# Side chains at the interface of a nanobody and a DUF1292 protein

Our target was a DUF1292 domain-containing protein from Eubacteriales. The site on it spanned helices, strands and loops, mixing hydrophobic side chains with charged ones, and the binder was a nanobody of 125 residues.

Target sequence: MLSKLAKNQYVKLVKEDENKGKEVEYGVVLHEHDNKYDIMSIGFENKNGVFLGYPTEVNNLVQTYTTEDAMFYEVKEDEVRRKMNIWLEKNCGK

Starting nanobody: EVQLVESGGGLVQPGGSLRLSCAASGFEFENYWMSWVRQAPGKGLEWVATILNVPGLRYYVDSVKGRFTISRDNAKKSLYLQMNSLRAEDTAVYYCARYSYNRHRGDPSGKFSHRGQGTLVTVSS

The predicted pose of the binder on its target:
């Protein structure tokens, strides 16, 4: 679990919600300012752990976090790229 | 009204290069992921490349990696595809596409993309 994030870092976000339960998302850190991080979500896991791509509109995908707002884990860029490529190949253009 | 207009296609020999352009209007171009998709004669649509609105976040189908480069110019509301080392299997109509998303999280489709009329690329000896 990460206590500090960096610009351009790929992260796995684990959030607990009283109504929705555990949510798993993948994102990239766009900005760091005043111990806050603007993170663009690029995908999430459904209930079966299957990666799904997120909406493309920036206003719907970028949220500001502190390290207290979610559990943050390092994820390798290549892992996220593979997940994205599979999703895009299956869904984009169809 | 969303409009996407592709250009730059043509006839080229194997190993040659082409640069495709797409002029976008009618939406906040800089806020959207943009894609190139292609349709070879008698085939379905194939995803080629996507560029996110964040610099450096670019994705390619395996068959074009190292040969094609997607780029964008948000000030000109334009999308580009530089195609090098072209092969016969690259022959297709190429479409500029806005990757659109239903805000419902469960929507798997991503395929509600707006596309232009396309530009034909023919790679032939």
């Amino acid at each position: 679990m990460l206590s500090k994030l960096a610009k351009n870092q790929y992260v796995k976000l684990v959030k607990e919600d009283e109504n929705k339960g555990k949510e798993v998302e993948y994102g990239v850190v766009l900005h760091e300012h005043d111990n806050k991080y603007d993170i663009m979500s690029i995908g999430f896991e459904n209930k079966n752990g299957v990666f799904l791509g997120y909406p493309t509109e920036v206003n719907n995908l970028v949220q500001t976090y502190t390290t207290e707002d979610a559990m943050f884990y390092e994820v390798k860029e290549d892992e996220v790229r593979r997940k994205m490529n599979i999703w895009l190949e299956k869904n984009c253009g169809k | 009204e969303v409009q996407l207009v592709e250009s730059g296609g043509g006839l080229v020999q194997p190993g040659g290069s082409l640069r495709l352009s797409c002029a976008a209007s009618g939406f906040e171009f800089e806020n959207y992921w943009m894609s190139w998709v292609r349709q070879a004669p008698g085939k379905g649509l194939e995803w080629v490349a996507t560029i996110l609105n964040v610099p450096g976040l670019r994705y390619y189908v395996d068959s074009v990696k190292g040969r094609f480069t997607i780029s964008r110019d948000n000030a000109k509301k334009s999308l580009y595809l530089q195609m090098n080392s072209l092969r016969a299997e690259d022959t297709a109509v190429y479409y500029c596409a806005r990757y659109s998303y239903n805000r419902h999280r469960g929507d798997p489709s991503g395929k509600f993309s707006h596309r232009g009329q396309g530009t034909l690329v023919t790679v032939s000896s």

Every structure and outcome here came from a computational prediction rather than a measurement, and real binding may differ. Residues are numbered sequentially along each chain, not by an antibody scheme. Each variant was built from, and compared with, the best design up to that point, which I'll call the working design.

## The binding loops and their neighbours on the target

With Y32→H/T50→I/P108→R, predicted binding weakened. Binder Y32 had hydrogen-bonded to and rested against target E57, while binder T50 had grazed target L88 and binder P108 had grazed target W87 and N91. The variant could not be placed reliably on the target, so I can't tell you which substitution did the harm. The starting nanobody remained the working design.

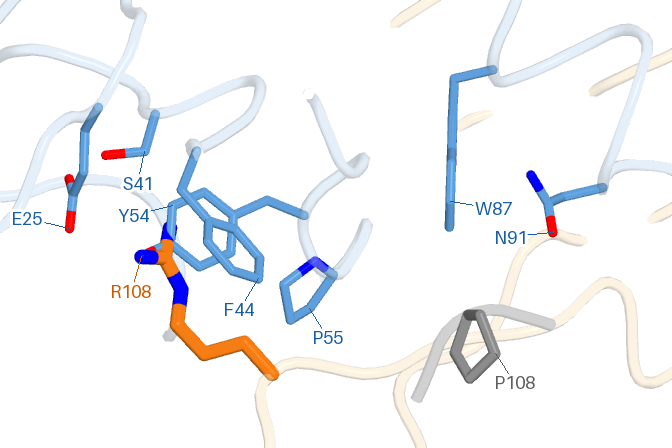
P108→R, with the variant laid onto the earlier design's pose, shows the old side chain in gray, the new one in orange and target residues, including F44, Y54, W87 and N91, in blue. Throughout, dashed lines are the polar contacts of just the one model drawn; the text goes by what most predictions agree on, which may be fewer bonds.

Incorporating Y59→E/P108→N/K111→D was predicted to reduce affinity, and the variant was dropped. Binder Y59, in CDR2, had lain against the target's helical residues R81, M84 and L88. A carboxylate probably suited that largely greasy surface less well than an aromatic ring, but no dependable pose emerged, and the two CDR3 substitutions may have contributed.

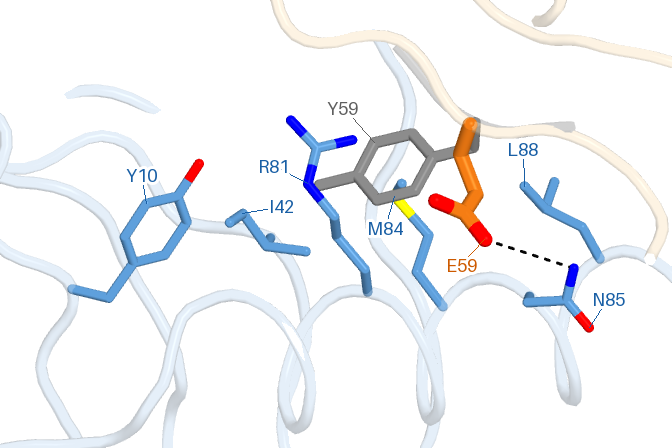
Y59→E is shown with target residues including R81, M84, N85 and L88.

If L52→M were made, the prediction went, binding would probably be about the same. Methionine settled against target M40, which the leucine had only brushed. Elsewhere, binder R103 took over from binder R105 in a salt bridge with target E25. The contacts shifted with no clear net benefit, and the leucine stayed.

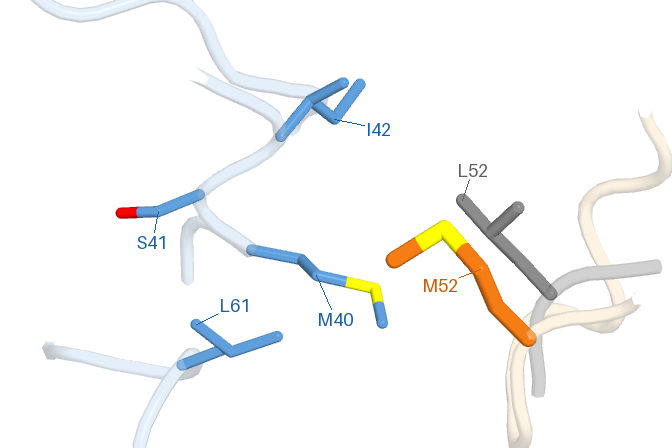
L52→M is shown with target M40, S41, I42 and L61.

When you put R105→P/S109→D into CDR3, modelled affinity held. Binder R105 had formed salt bridges with target E23 and E25 and a hydrogen bond to target Y54, whereas proline simply leaned on target F44. Binder D109 found no lasting partner. Exposed salt bridges often contribute little because water competes for the charges, which may explain the tolerance. Neither substitution was kept.

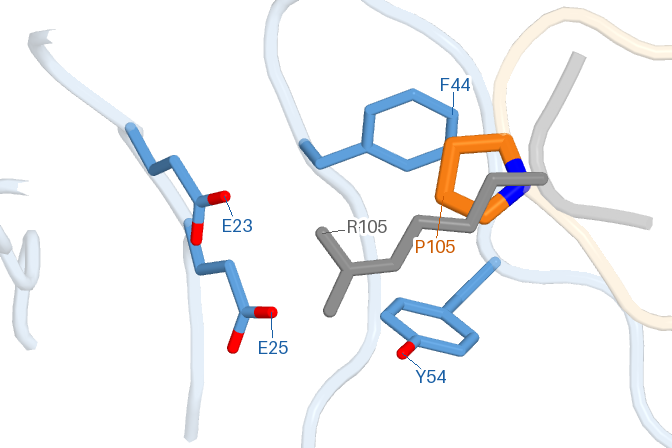
R105→P is shown with target E23, E25, F44 and Y54.

With Y32→H/L52→I/S100→R, predicted binding improved greatly. Binder H32 preserved the tyrosine's hydrogen bond and packing with target E57, binder I52 sat more snugly on target M40, and binder R100 just reached target P55. Next door, binder Y101 moved from target P55 to E57 and N60, hydrogen-bonding to the latter.

Closer hydrophobic packing and a resettled CDR3 were both plausible causes, though no substitution was tested alone. All three entered the working design.

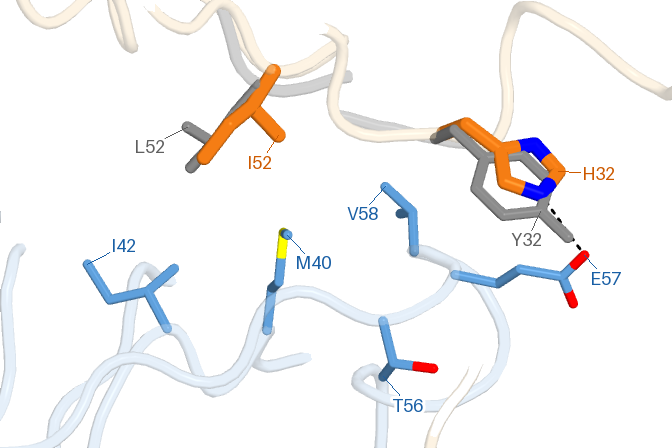
Y32→H/L52→I is shown with target M40, I42, T56, E57 and V58.

## Along CDR2 and CDR3

Incorporating Y59→R/Y101→N/N102→V was expected to reduce affinity sharply. Binder Y59 had covered target R81, M84 and L88, binder Y101 had lain along target T56, E57 and N60, and binder N102 had shared a backbone hydrogen bond with target T56. Losing both aromatic rings may have removed too much packing, although there was no trustworthy pose to check. The working design stood.

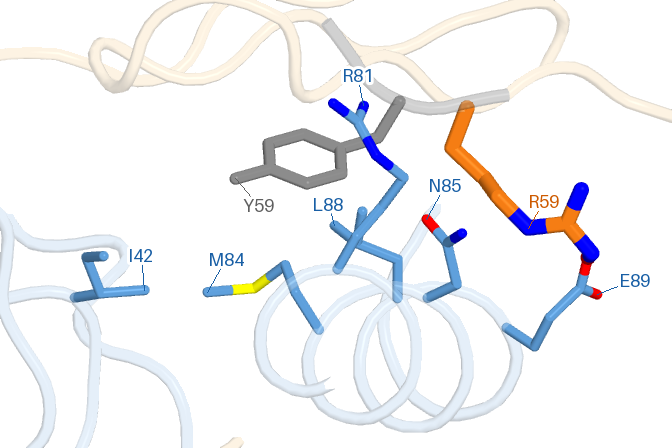
Y59→R is shown with target residues including R81, M84, L88 and E89.

If V54→L/R58→T/R105→P were made, binding would probably be compromised, according to the model. Binder L54 made less contact with target M40 than valine had, binder T58 retained the backbone hydrogen bond with target R81, and binder P105 gave up target E25 and Y54. Binder Y101 also let go of target N60. Since R105→P had been tolerated earlier in different company, I wouldn't blame the proline alone. The variant was set aside.

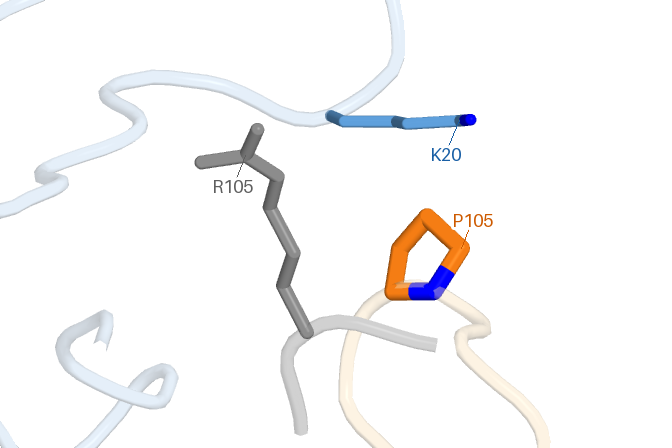
R105→P is shown with target K20, the old binder having been laid onto the new pose.

When you put I52→L/F112→V into the binder, computed affinity fell. Leucine still rested on target M40, but valine only skimmed target G93 and K94, where phenylalanine had covered C92 and G93. The backbone hydrogen bond between binder G110 and target G93 also disappeared. A broad ring may have suited that flat, glycine-containing stretch, though the reversal at binder position 52 could have mattered too. Both I52 and F112 stayed.

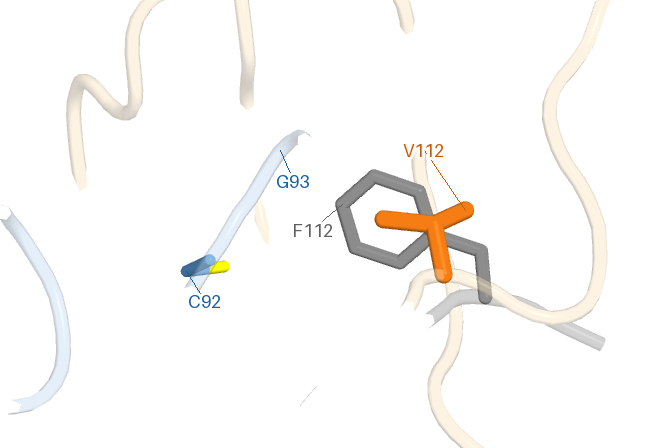
F112→V is shown with target C92 and G93.

With P108→M/K111→Y, modelled binding weakened severely, and the pair was rejected. In the working design, binder P108 nestled among target F44, L52 and Y54, while methionine managed only a glancing contact with L52. Binder K111 had lain against target K94, whereas tyrosine merely brushed target N91. Proline both stiffens a loop and fits well against aromatic rings, so either property may have been missed.

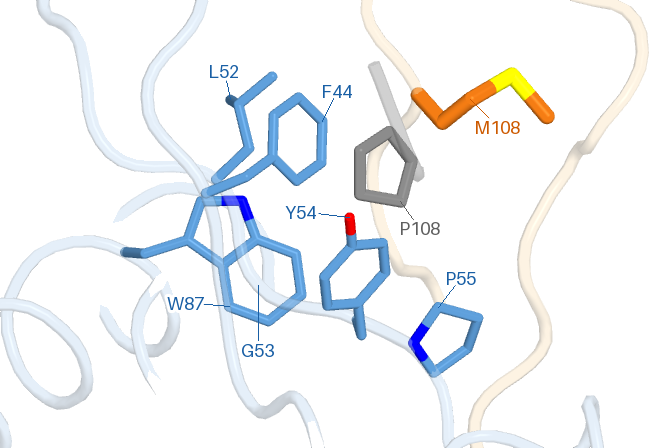
P108→M is shown with target residues including F44, L52, Y54 and W87.

Incorporating G56→I/D107→E was predicted to boost affinity. Binder D107 had rested on target L52, and glutamate, longer by one carbon, instead hydrogen-bonded to target N46. Binder N102 also gained a hydrogen bond to the backbone of target P55. Binder I56 had no persistent contact, and the glycine's backbone bond with target R81 was lost. The new polar contacts offered a possible explanation, but the credit belonged to the pair, and both were carried forward.

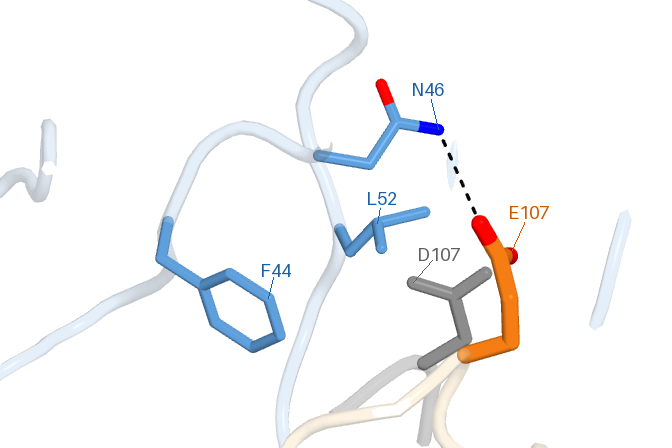
D107→E is shown with target F44, N46 and L52.

If S109→N/K111→R were made, the model suggested, binding would probably suffer. Binder N109 stayed at the fringe of target W87, and binder R111 met target K94 more loosely than lysine had. Further along the loop, binder Y101 lost target E57, and binder N102 lost hydrogen bonds with target P55 and T56. Even these mild substitutions seemed to disturb the seating of CDR3, and they were not kept.

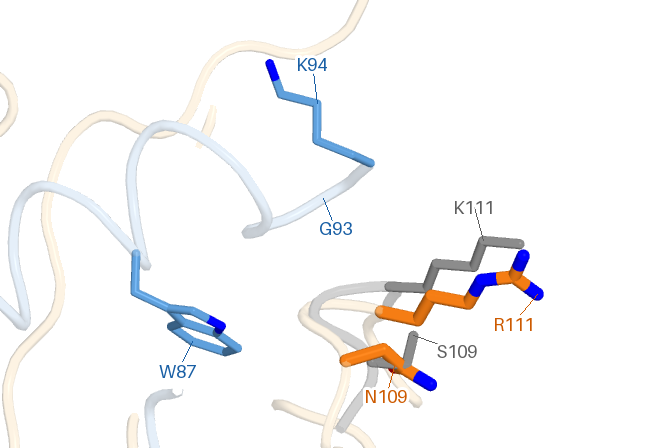
S109→N/K111→R is shown with target W87, G93 and K94.

## Around CDR1 and the target's Y54–E57 loop

When you put W33→L into the binder, predicted affinity fell steeply. This CDR1 tryptophan had spanned target G53, Y54 and P55 in the loop and L61 and M84 in the helices. Leucine only grazed target Y54 and V58, and binder N102 lost hydrogen bonds to the loop. Here a single substitution was responsible, most likely because leucine could not fill the space of an indole ring. Tryptophan stayed.

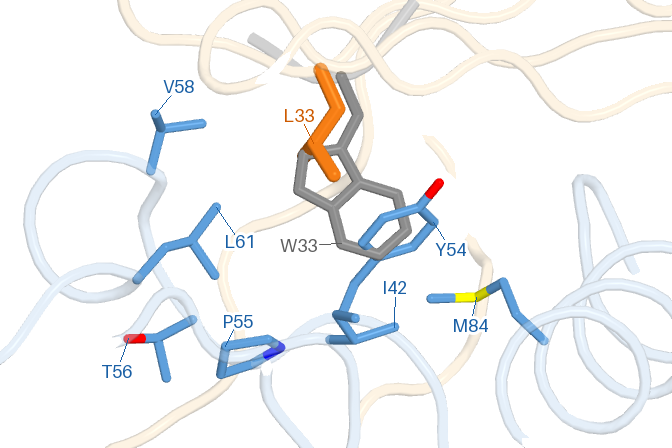
W33→L is shown with target residues including Y54, P55, V58, L61 and M84.

With Y99→T/R105→S/E107→R, computed binding became much weaker. Binder Y99 had bridged target P55 and C92, binder R105 had engaged target E25, F44 and Y54, and binder E107 had hydrogen-bonded to target N46. Shrinking two side chains and reversing the charge of another may have undermined CDR3, but the variant's placement was too uncertain to say. It was discarded.

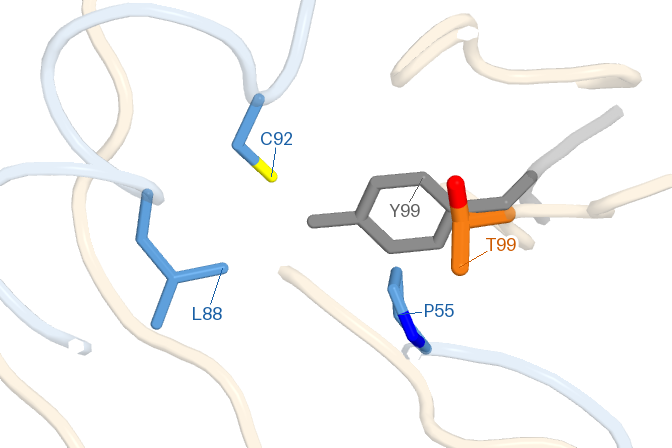
Y99→T is shown with target P55, L88 and C92.

Incorporating N31→Y/L57→M/N102→Y was predicted to cut affinity heavily. Binder Y31 kept the backbone bond with target V58 but traded a hydrogen bond to target N59 for packing. Binder M57 actually gained contact, against target V28, M40 and I42. Binder Y102 retained the backbone bond with target T56 while losing the asparagine's hold on target Y54 and P55. Extra hydrophobic contact apparently could not replace well-placed hydrogen bonds, and the working design was unchanged.

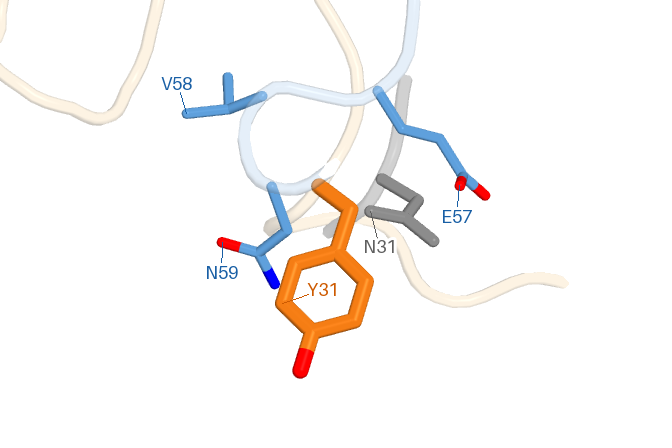
N31→Y is shown with target E57, V58 and N59.

If F29→I were made, binding would probably be improved, by the model's reckoning. Neither side chain at this CDR1 position made sustained contact with the target, so the contacts did not explain the gain. An effect on the loop's own shape was conceivable, but that is a guess. Isoleucine joined the working design.

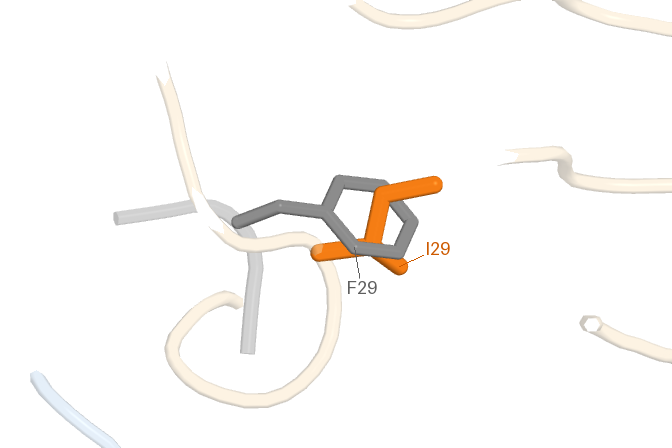
F29→I is shown with no target residue close enough to be drawn.

When you put W33→L into this updated binder, expected affinity dropped sharply. Leucine touched target P55 and formed a backbone hydrogen bond with target T56, but no longer reached target L61 or M84. Binder Y101 and N102 also lost contacts with the target loop, suggesting that tryptophan helped to seat CDR3 as well. The substitution was again rejected.

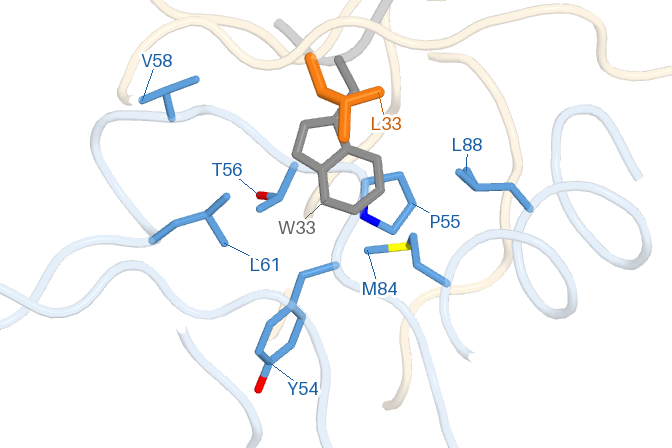
W33→L is shown with target residues including P55, T56, L61 and M84.

## The surface between target P55 and K94

With T50→I/Y99→M/K111→D, predicted binding deteriorated badly. Binder T50 had rested on target L88, binder Y99 on target P55 and C92, and binder K111 on target K94. No credible pose was obtained, as in the earlier variants containing T50→I, K111→D or a replacement for Y99. None of these was ever tried alone, so the cause remained open, and none was adopted.

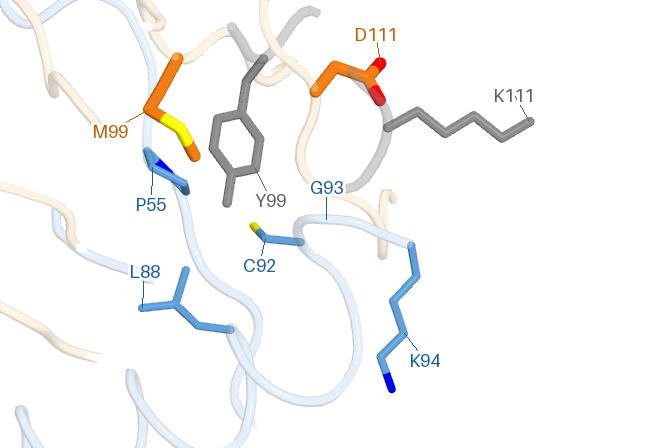
Y99→M/K111→D is shown with target P55, L88, C92, G93 and K94.

Incorporating W33→V was computed to reduce affinity greatly. Valine lay against target P55 and T56 but fell short of target L61 and M84, and binder Y101 and N102 again lost loop contacts. A new contact between binder P55 and target M40 did not compensate. As with leucine, hydrophobicity without the large ring seemed insufficient, and W33 remained.

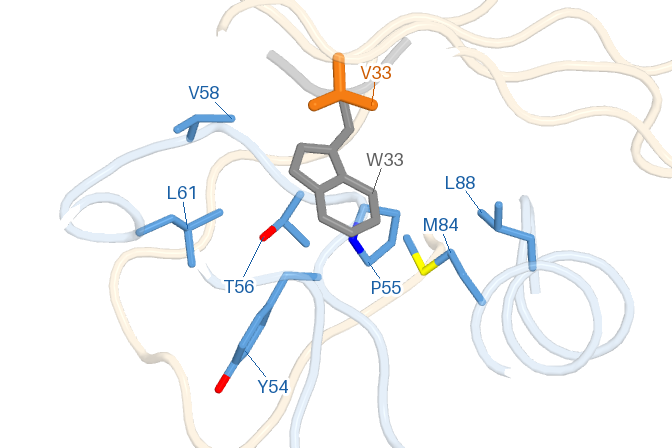
W33→V is shown with target residues including P55, T56, L61 and M84.

If S109→Y were made, binding would probably be seriously compromised, the prediction indicated. Like serine, tyrosine only brushed target P55 and W87, so the local contacts explained little. Further away, binder W33 lost target G53 and L61, and binder L57 lost target M40. The bulky ring may have shifted the whole nanobody, a reading consistent with the smaller aspartate being tolerated in an earlier pair. Serine was retained.

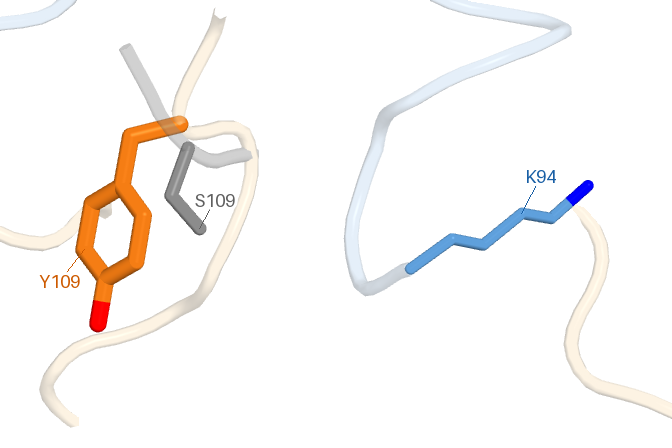
S109→Y is shown with target K94.

## The interface as a whole

The best design overall carried F29→I/Y32→H/L52→I/G56→I/S100→R/D107→E. It was predicted to bind far better than the starting nanobody, and its interface was modelled with confidence.

Final nanobody: EVQLVESGGGLVQPGGSLRLSCAASGFEIENHWMSWVRQAPGKGLEWVATIINVPILRYYVDSVKGRFTISRDNAKKSLYLQMNSLRAEDTAVYYCARYRYNRHRGEPSGKFSHRGQGTLVTVSS

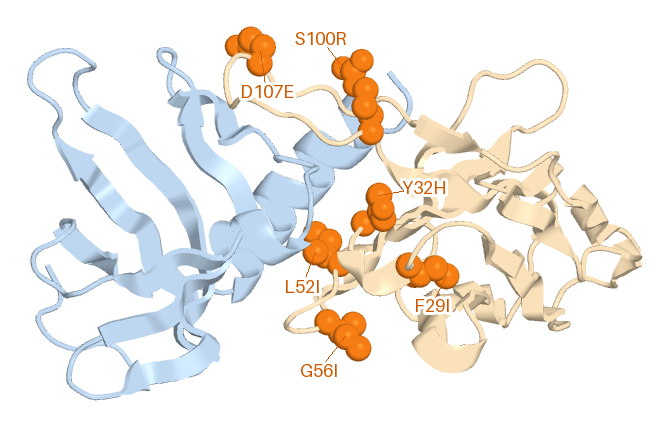
The whole final complex is shown with the target in pale blue, the binder in pale orange and the side chains that differ from the start as orange spheres.

So what did this target want from a binder? Most clearly, the predictions favored tryptophan at binder position 33, reaching from the target's G53–P55 loop to its helical L61 and M84. Single substitutions also supported isoleucine over phenylalanine at binder position 29, and serine over tyrosine at 109.

The remaining preferences rested on grouped substitutions and were less certain. The predictions favored aromatic rings at binder Y59 against the target's R81–L88 helix, at binder Y99 and Y101 along target P55–E57, and at binder F112 over target C92 and G93. In CDR3, they favored asparagine at 102 to hydrogen-bond to the target loop's backbone, glutamate at 107 to reach target N46, proline at 108 against target F44, L52 and Y54, and lysine at 111 alongside target K94. Binder I52 supplied hydrophobic contact with target M40, while the framework's W47, never varied, covered target N85, L88, E89 and C92.

The things to avoid, on these predictions, were a smaller aliphatic residue at binder position 33, a bulky ring at 109, and combinations that stripped away the interface's aromatic rings or loosened the hold of CDR3 on the target loop.